Target, a DUF4375 domain-containing protein from Bacillaceae: MKRHFFDSLEDEALGGACFEPYIPLIRGRDTKVKEELYQKLTTGQKALFMFYAYFNHAKNSIEEFYWWGAYYYAQPRAWKAIKNGLEYFGANEMMCLFVKLEQLFEAGNFSRSIEDFNVSYNDIEKDPELMESIALLNIDFTEISPKTLKDIGEKIRSNPSEYIQIVD

Starting design, a 67-residue minibinder: MRLTEDERERISAFAEEIAPRSKGLSGREAREELRKFLKKLFGDISTKDESKLFILFIELLAYYNSR

Predicted structure:
């Protein structure tokens, strides 16, 4: 990334800009290819990758917030990796939200394996109690997200070489 | 499980076909659609390999629904 472009970005935009180069490398690739890529990442890049893998879907609607949350909850290693990344970024409010979402899924006996995963985008419209619970968390998610993106951007700006190569 | 380029392209084409109706499917229903297709492509495969291909399938569905 060129120095001038990096310096022009707001803190909230840095995480997305640093994640964008990974999208074409993983799109349509099998799990083996993605695991091999992931293993080559730095600690900061891993944190960035896992958060944006979730956030880029979850930000779009309450249904995707719910569904992609349950999807990653069904993959314990991925779920843990998202939480570890939030801790790495010091994104404490978003971490608290993920803990509440985890508790909601645990109380609802949601699957902790992809083999038993049986969640639908339509679940919340059919279940008023679930809808109420998810809606409260989704409101918090929407309100907390700008600060989370800023926390990520500040972490990147404090040590850019962890995430990207800047060219003068 | 590593796929040949042909196998990957065929799974991707199937995901594109299913994508318009995929949001109306539960995880189990989507997995069953994939399982039937995979039986035609590979014959019998392990539950572990099917689960890895399900992850790929879900991500392709998301791609085709977002473009």
């Amino acid at each position: 990334m060129k120095r001038h472009f990096f310096d022009s970005l707001e803190d909230e935009a840095l995480g997305g800009a640093c994640f964008e180069p990974y999208i074409p490398l993983i799109r349509g690739r099998d799990t083996k290819v993605k695991e091999e890529l992931y293993q080559k990442l730095t600690t900061g890049q891993k944190a960035l990758f896992m958060f944006y893998a979730y956030f880029n879907h979850a930000k779009n609607s309450i249904e995707e917030f719910y569904w992609w949350g349950a999807y990653y909850y069904a993959q314990p290693r991925a779920w843990k990796a998202i939480k570890n990344g939030l801790e790495y970024f010091g994104a404490n409010e978003m971490m608290c939200l993920f803990v509440k979402l985890e508790q909601l899924f645990e109380a609802g006996n949601f699957s902790r394996s992809i083999e038993d995963f049986n969640v639908s985008y339509n679940d919340i419209e059919k279940d008023p109690e679930l809808m109420e619970s998810i809606a409260l968390l989704n409101i918090d998610f929407t309100e907390i997200s700008p600060k989370t993106l800023k926390d990520i951007g500040e972490k990147i700006r404090s040590n850019p070489s962890e995430y990207i190569q800047i060219v003068d | 499980m590593r796929l040949t380029e042909d196998e990957r392209e065929r799974i991707s084409a199937f995901a594109e076909e299913i994508a318009p109706r995929s949001k109306g499917l539960s995880g189990r229903e989507a997995r069953e659609e994939l399982r039937k297709f995979l039986k035609k492509l590979f014959g019998d495969i392990s539950t572990k390999d099917e689960s890895k291909l399900f992850i790929l399938f879900i991500e392709l569905l998301a791609y085709y629904n977002s473009r």

The site on the target comprises a stretch from Arg27 to Glu36, a helical patch that includes Trp67, Trp68, Tyr71 and Gln75, and a largely loop segment from Ile114 to Tyr121. The binder meets it with three helices and adjoining loops. Every structure and outcome here is a computed prediction, and nothing has been measured. Each variant is made from, and compared with, the template, the best design up to that point.

## Variant 1: S51G

Binder Ser51, in helix 3, lies against target Glu115 and hydrogen-bonds to it. With glycine here the design ranks far worse, and no reliable complex is predicted. Glycine removes the polar side chain and may also loosen the helix.

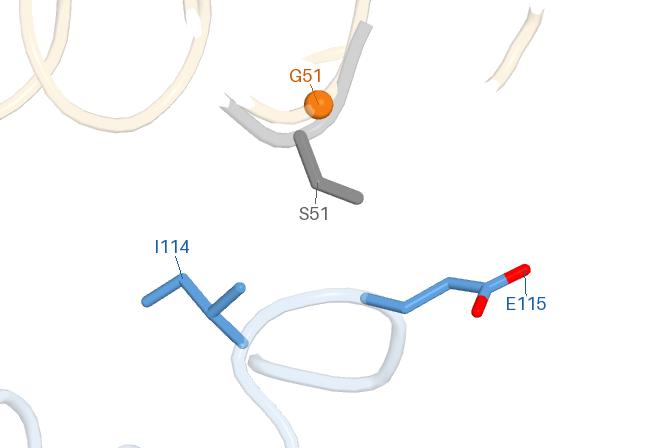
S51G beside target Ile114 and Glu115, with the old side chain in gray, the new in orange and target residues in blue. Only one of the repeated predictions is pictured each time, with dashes for its possible hydrogen bonds; the discussion ignores those that don't recur across predictions.

## Variant 2: M1L

The binder's N-terminal Met1 only grazes target Asp30 and Lys32. The variant ranks worse. Leucine grazes the same residues, so the contacts do not explain the drop.

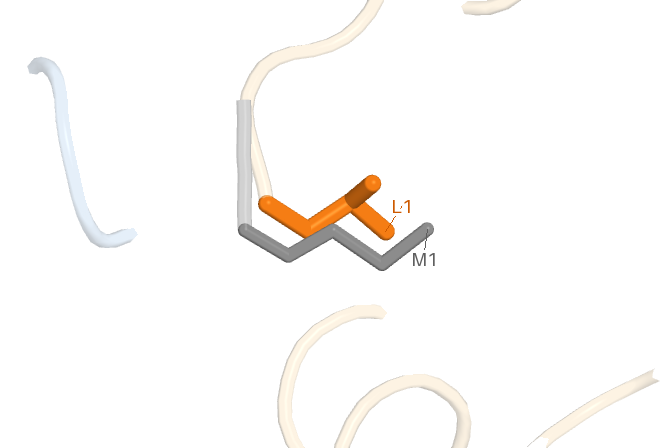
M1L, with no target residue near enough to draw.

## Variant 3: S51A

This mutation removes the hydroxyl of binder Ser51, the partner of target Glu115. The result ranks far worse, without a dependable binding mode. Alanine suits helices, so lost polarity is a likelier cause than backbone flexibility.

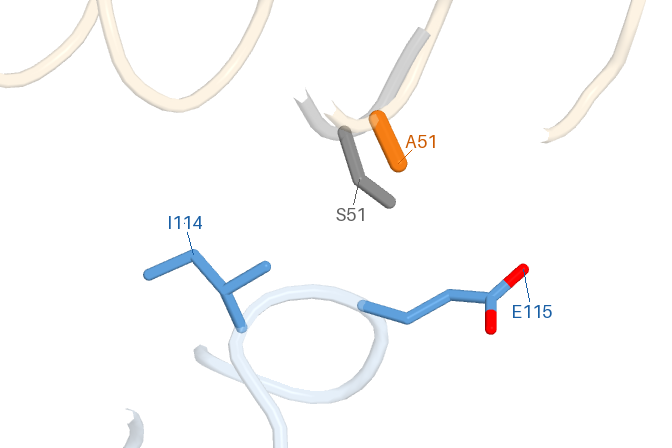
S51A with target Ile114 and Glu115.

## Variant 4: K52E/I55M

In binder helix 3, Lys52 hydrogen-bonds through its backbone to target Thr31, while Ile55 only skims Thr31, Lys34, Tyr71, Gln75 and Ile114. Together the mutations rank far better, and this variant becomes the template.

Glu52 rests against Thr31, and Met55 settles against target Tyr71, Gln75 and Ile114. Flexible methionine plausibly fills space that branched isoleucine cannot reach, and glutamate may suit the nearby target lysines. Neither mutation can be credited alone.

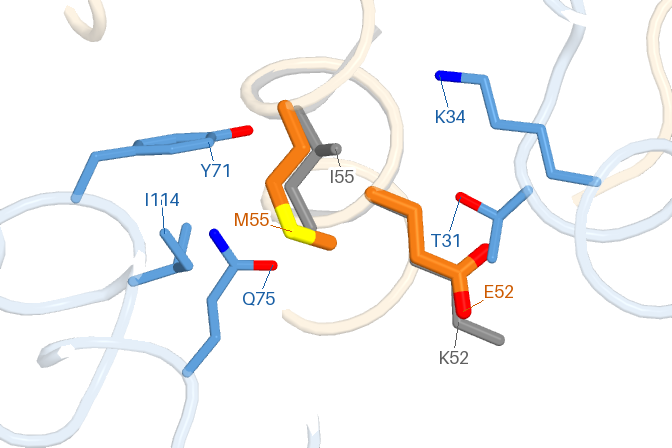
K52E/I55M among target Thr31, Lys34, Tyr71, Gln75 and Ile114.

## Variant 5: L3H

Leu3, in the binder's N-terminal loop, leans on target Asp30 and makes a backbone hydrogen bond to it. Histidine ranks far worse and leaves the docking uncertain. The backbone bond needs no particular side chain, which suggests that leucine's shape or hydrophobicity matters.

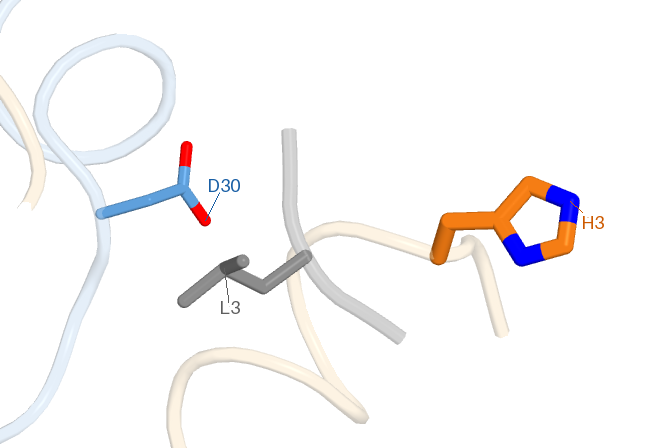
L3H overlaid on the template's pose, beside target Asp30.

## Variant 6: E52T

Binder Glu52 lies against target Thr31. Replacing it with threonine gives a design that ranks worse. Thr52 hardly reaches Thr31, and binder Arg2 loses its packing with target Lys32. The shorter, uncharged side chain probably covers this edge less well.

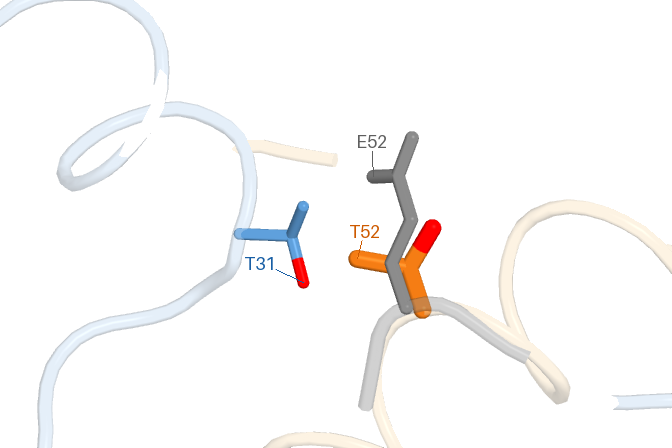
E52T next to target Thr31.

## Variant 7: L25I

Leu25, in the loop before binder helix 2, brushes target Val119 and Ser120. The isoleucine variant ranks far worse. It keeps only a faint contact with Ser120, too small a change to explain the outcome, though branching near the backbone might distort the loop.

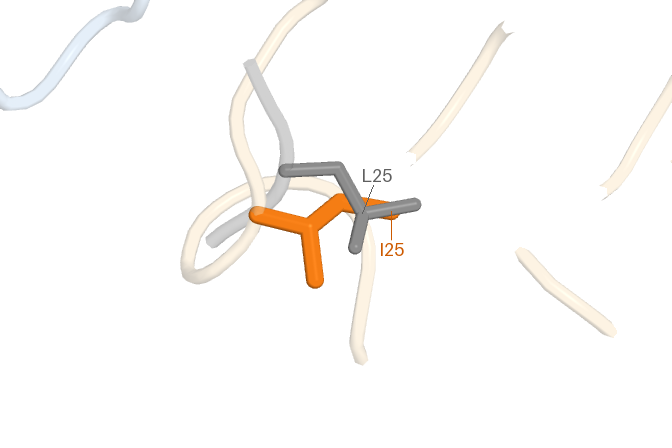
L25I, with no target residue within drawing range.

## Variant 8: R28Y

Arg28, in binder helix 2, sits against target Asn118 and hydrogen-bonds to it through the backbone. With tyrosine, the design ranks far worse. Both interactions persist, leaving the result unexplained by contacts; the lost charge or flexibility may matter.

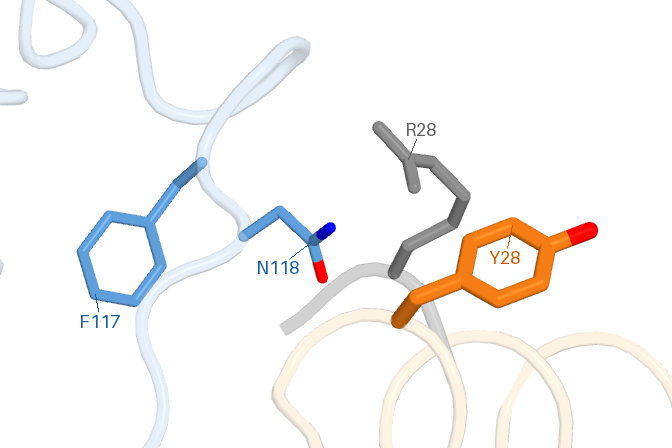
R28Y near target Phe117 and Asn118.

## Variant 9: R31M/Y63Q

Arg31, in binder helix 2, hydrogen-bonds to the backbone of target Ile114, and Tyr63, in helix 3, lies along target Arg27. This pair ranks far worse, yielding no trustworthy complex. Methionine cannot donate that bond and glutamine lacks the aromatic face, so either loss could be responsible.

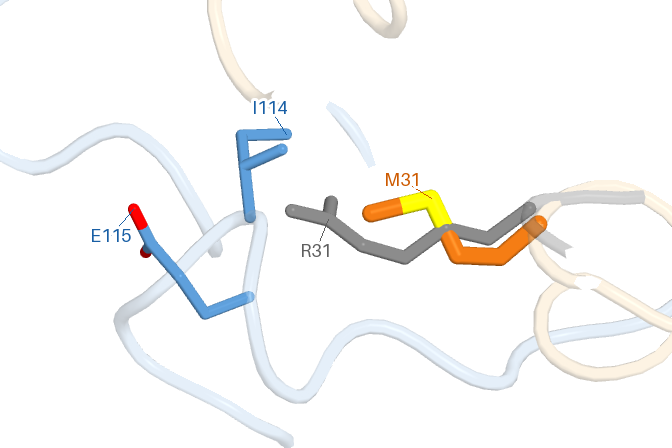
R31M overlaid on the template's pose, with target Ile114 and Glu115.

## Variant 10: K23S

Lys23, in binder helix 1, makes glancing contact with target Ser120, Tyr121 and Asn122. Serine ranks far worse, and the binder's placement becomes uncertain. Such light contacts hardly account for this, although lysine's length may help cover Tyr121.

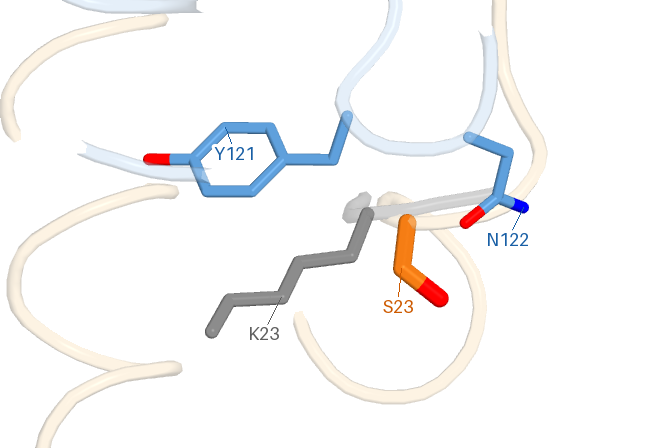
K23S beside target Tyr121 and Asn122.

## Variant 11: L25I/S51H

Binder Leu25 skirts target Val119 and Ser120, and binder Ser51 hydrogen-bonds to target Glu115. The combination ranks far worse, with no credible docked structure. Histidine may be too bulky here, but L25I alone already causes a large drop, so the effect of S51H is unresolved.

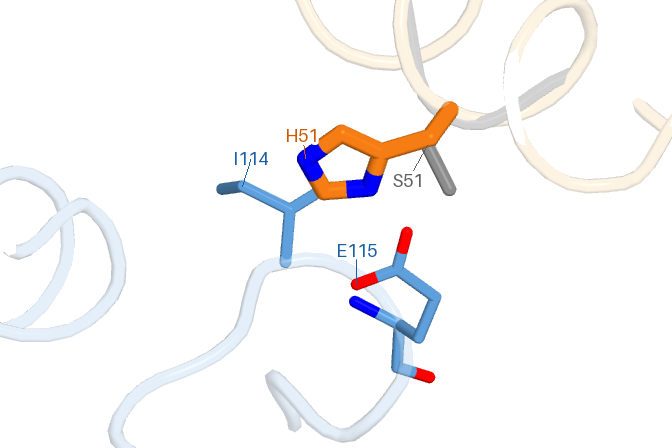
S51H overlaid on the template's pose, near target Ile114 and Glu115.

## Variant 12: I58Y

Ile58, in binder helix 3, nestles against target Trp67, Trp68 and Tyr71. Tyrosine in its place ranks far worse. No well-defined complex emerges, probably because this aromatic patch accommodates a compact aliphatic group but has little room for another ring.

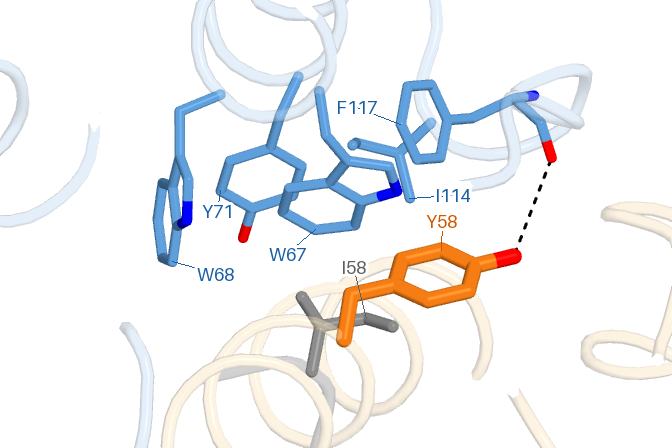
I58Y among target Trp67, Trp68, Tyr71, Ile114 and Phe117.

## Variant 13: E59D

Glu59, in binder helix 3, forms a salt bridge with target Lys34. The aspartate variant ranks better and is carried forward as the template. The bridge remains, and the shorter side chain may hold its charge in place with less freedom to lose on binding.

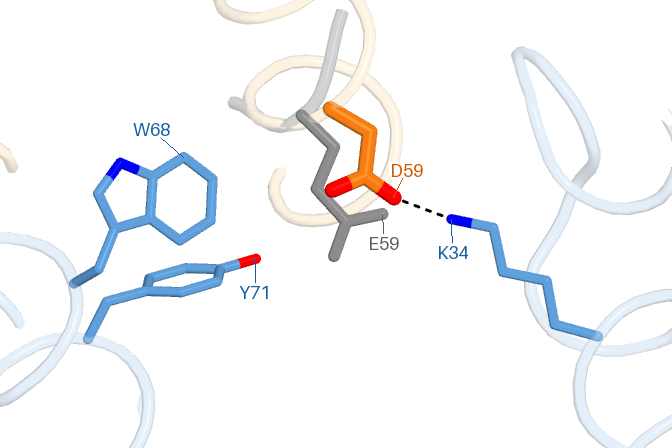
E59D with target Lys34, Trp68 and Tyr71.

## Variant 14: R31N

Binder Arg31 reaches the backbone of target Ile114 with a hydrogen bond. On its own, this mutation ranks far worse, and the prediction gives no firm binding mode. Asparagine can donate hydrogen bonds but is short and neutral. Together with the earlier methionine variant, this suggests a need for both reach and a charged, donating tip.

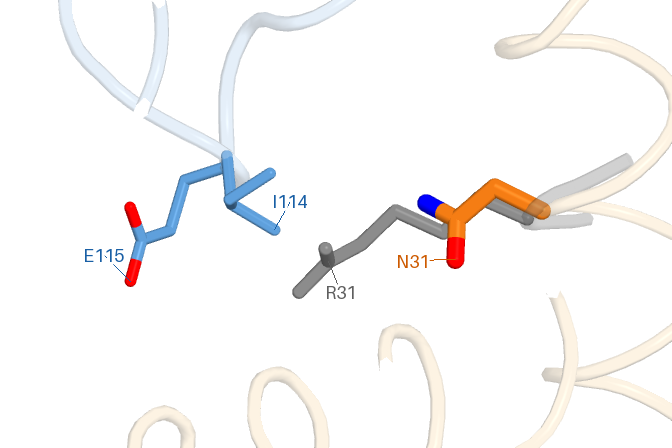
R31N overlaid on the template's pose, beside target Ile114 and Glu115.

## Variant 15: S51N

Binder Ser51 still hydrogen-bonds to target Glu115 in the template. Asparagine ranks better, making this the new template. Asn51 fits against both Ile114 and Glu115 without the serine's hydrogen bond, so that bond is dispensable. A modest polar side chain that fills the space appears to be what glycine and alanine lack.

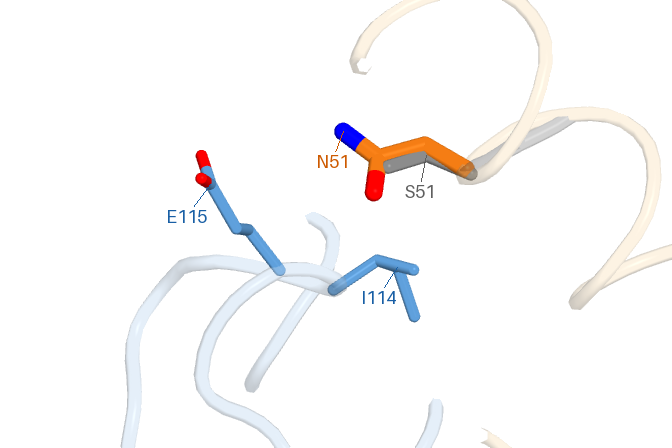
S51N against target Ile114 and Glu115.

## Variant 16: F54Y

Phe54, in binder helix 3, presses against target Ile114 and Phe117. Adding a hydroxyl produces a variant that ranks far worse. Tyr54 keeps Phe117 but loses its packing with Ile114, and binder Met55 loses its fit against target Gln75. The hydroxyl probably sits poorly in this nonpolar spot and shifts the packing nearby.

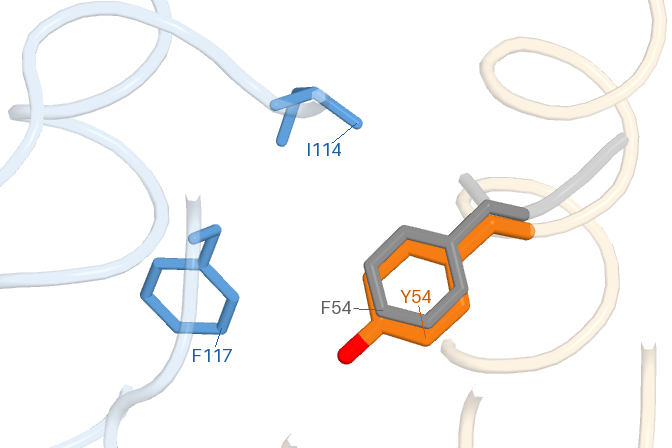
F54Y with target Ile114 and Phe117.

## Variant 17: R8H/S26Q

Arg8, in binder helix 1, hydrogen-bonds to the backbone of target Gly28 and lies against Arg29 despite their like charges. Binder loop residue Ser26 hydrogen-bonds to target Asn118. The double mutant ranks far worse.

His8 keeps the Gly28 bond but leaves Arg29, while Gln26 trades Asn118 for packing and a backbone hydrogen bond with target Ser120. Binder Asp59 gains a bond to the Gly28 backbone. However, binder Leu3 and Met55 lose their packing with target Asp30 and Gln75, and binder Arg28 loses its bond to Asn118. These scattered losses suggest a shifted interface, which cannot be assigned to either mutation.

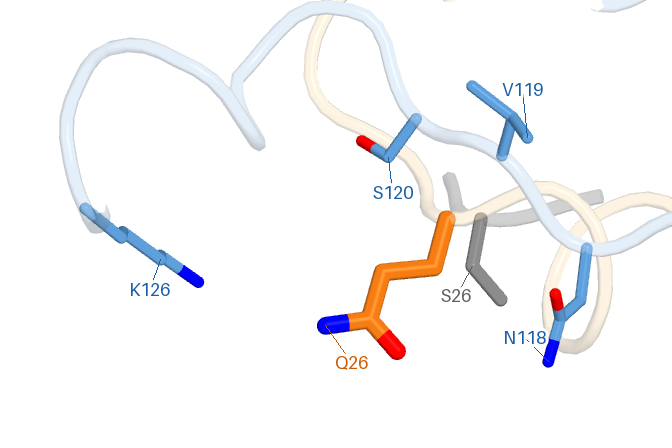
S26Q near target Asn118, Val119, Ser120 and Lys126.

## Final design

The best design overall is variant 15, which carries S51N/K52E/I55M/E59D. It ranks far better than the start, and its interface is predicted with confidence.

Final sequence: MRLTEDERERISAFAEEIAPRSKGLSGREAREELRKFLKKLFGDISTKDENELFMLFIDLLAYYNSR

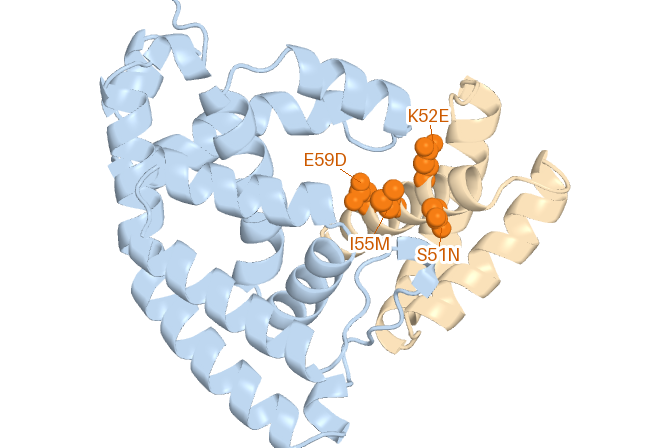
The final complex, with the target in pale blue, the binder in pale orange and side chains that differ from the start as orange spheres.

## What the target wants from a binder

The predictions favor a hydrophobic core on binder helix 3: Phe54 against target Ile114 and Phe117, and compact Ile58 against Trp67, Trp68 and Tyr71. Met55 extends this core toward Gln75, though it is tested only alongside K52E. Around the core, they favor a modest polar residue at binder position 51, with asparagine ahead of serine, glutamate over threonine at 52, and a short acid at 59 facing target Lys34.

Beyond helix 3, the models favor keeping binder Arg31 for the target's Ile114 backbone, Leu3 by Asp30, and Lys23, Leu25 and Arg28 along the Asn118 to Tyr121 loop. They disfavor tyrosine at binder positions 28, 54 and 58, glycine or alanine at 51, and shortened side chains at 23 and 31. Lightly contacting positions such as 1 and 25 also prove sensitive, so sparse contact is no assurance that a residue can be changed freely.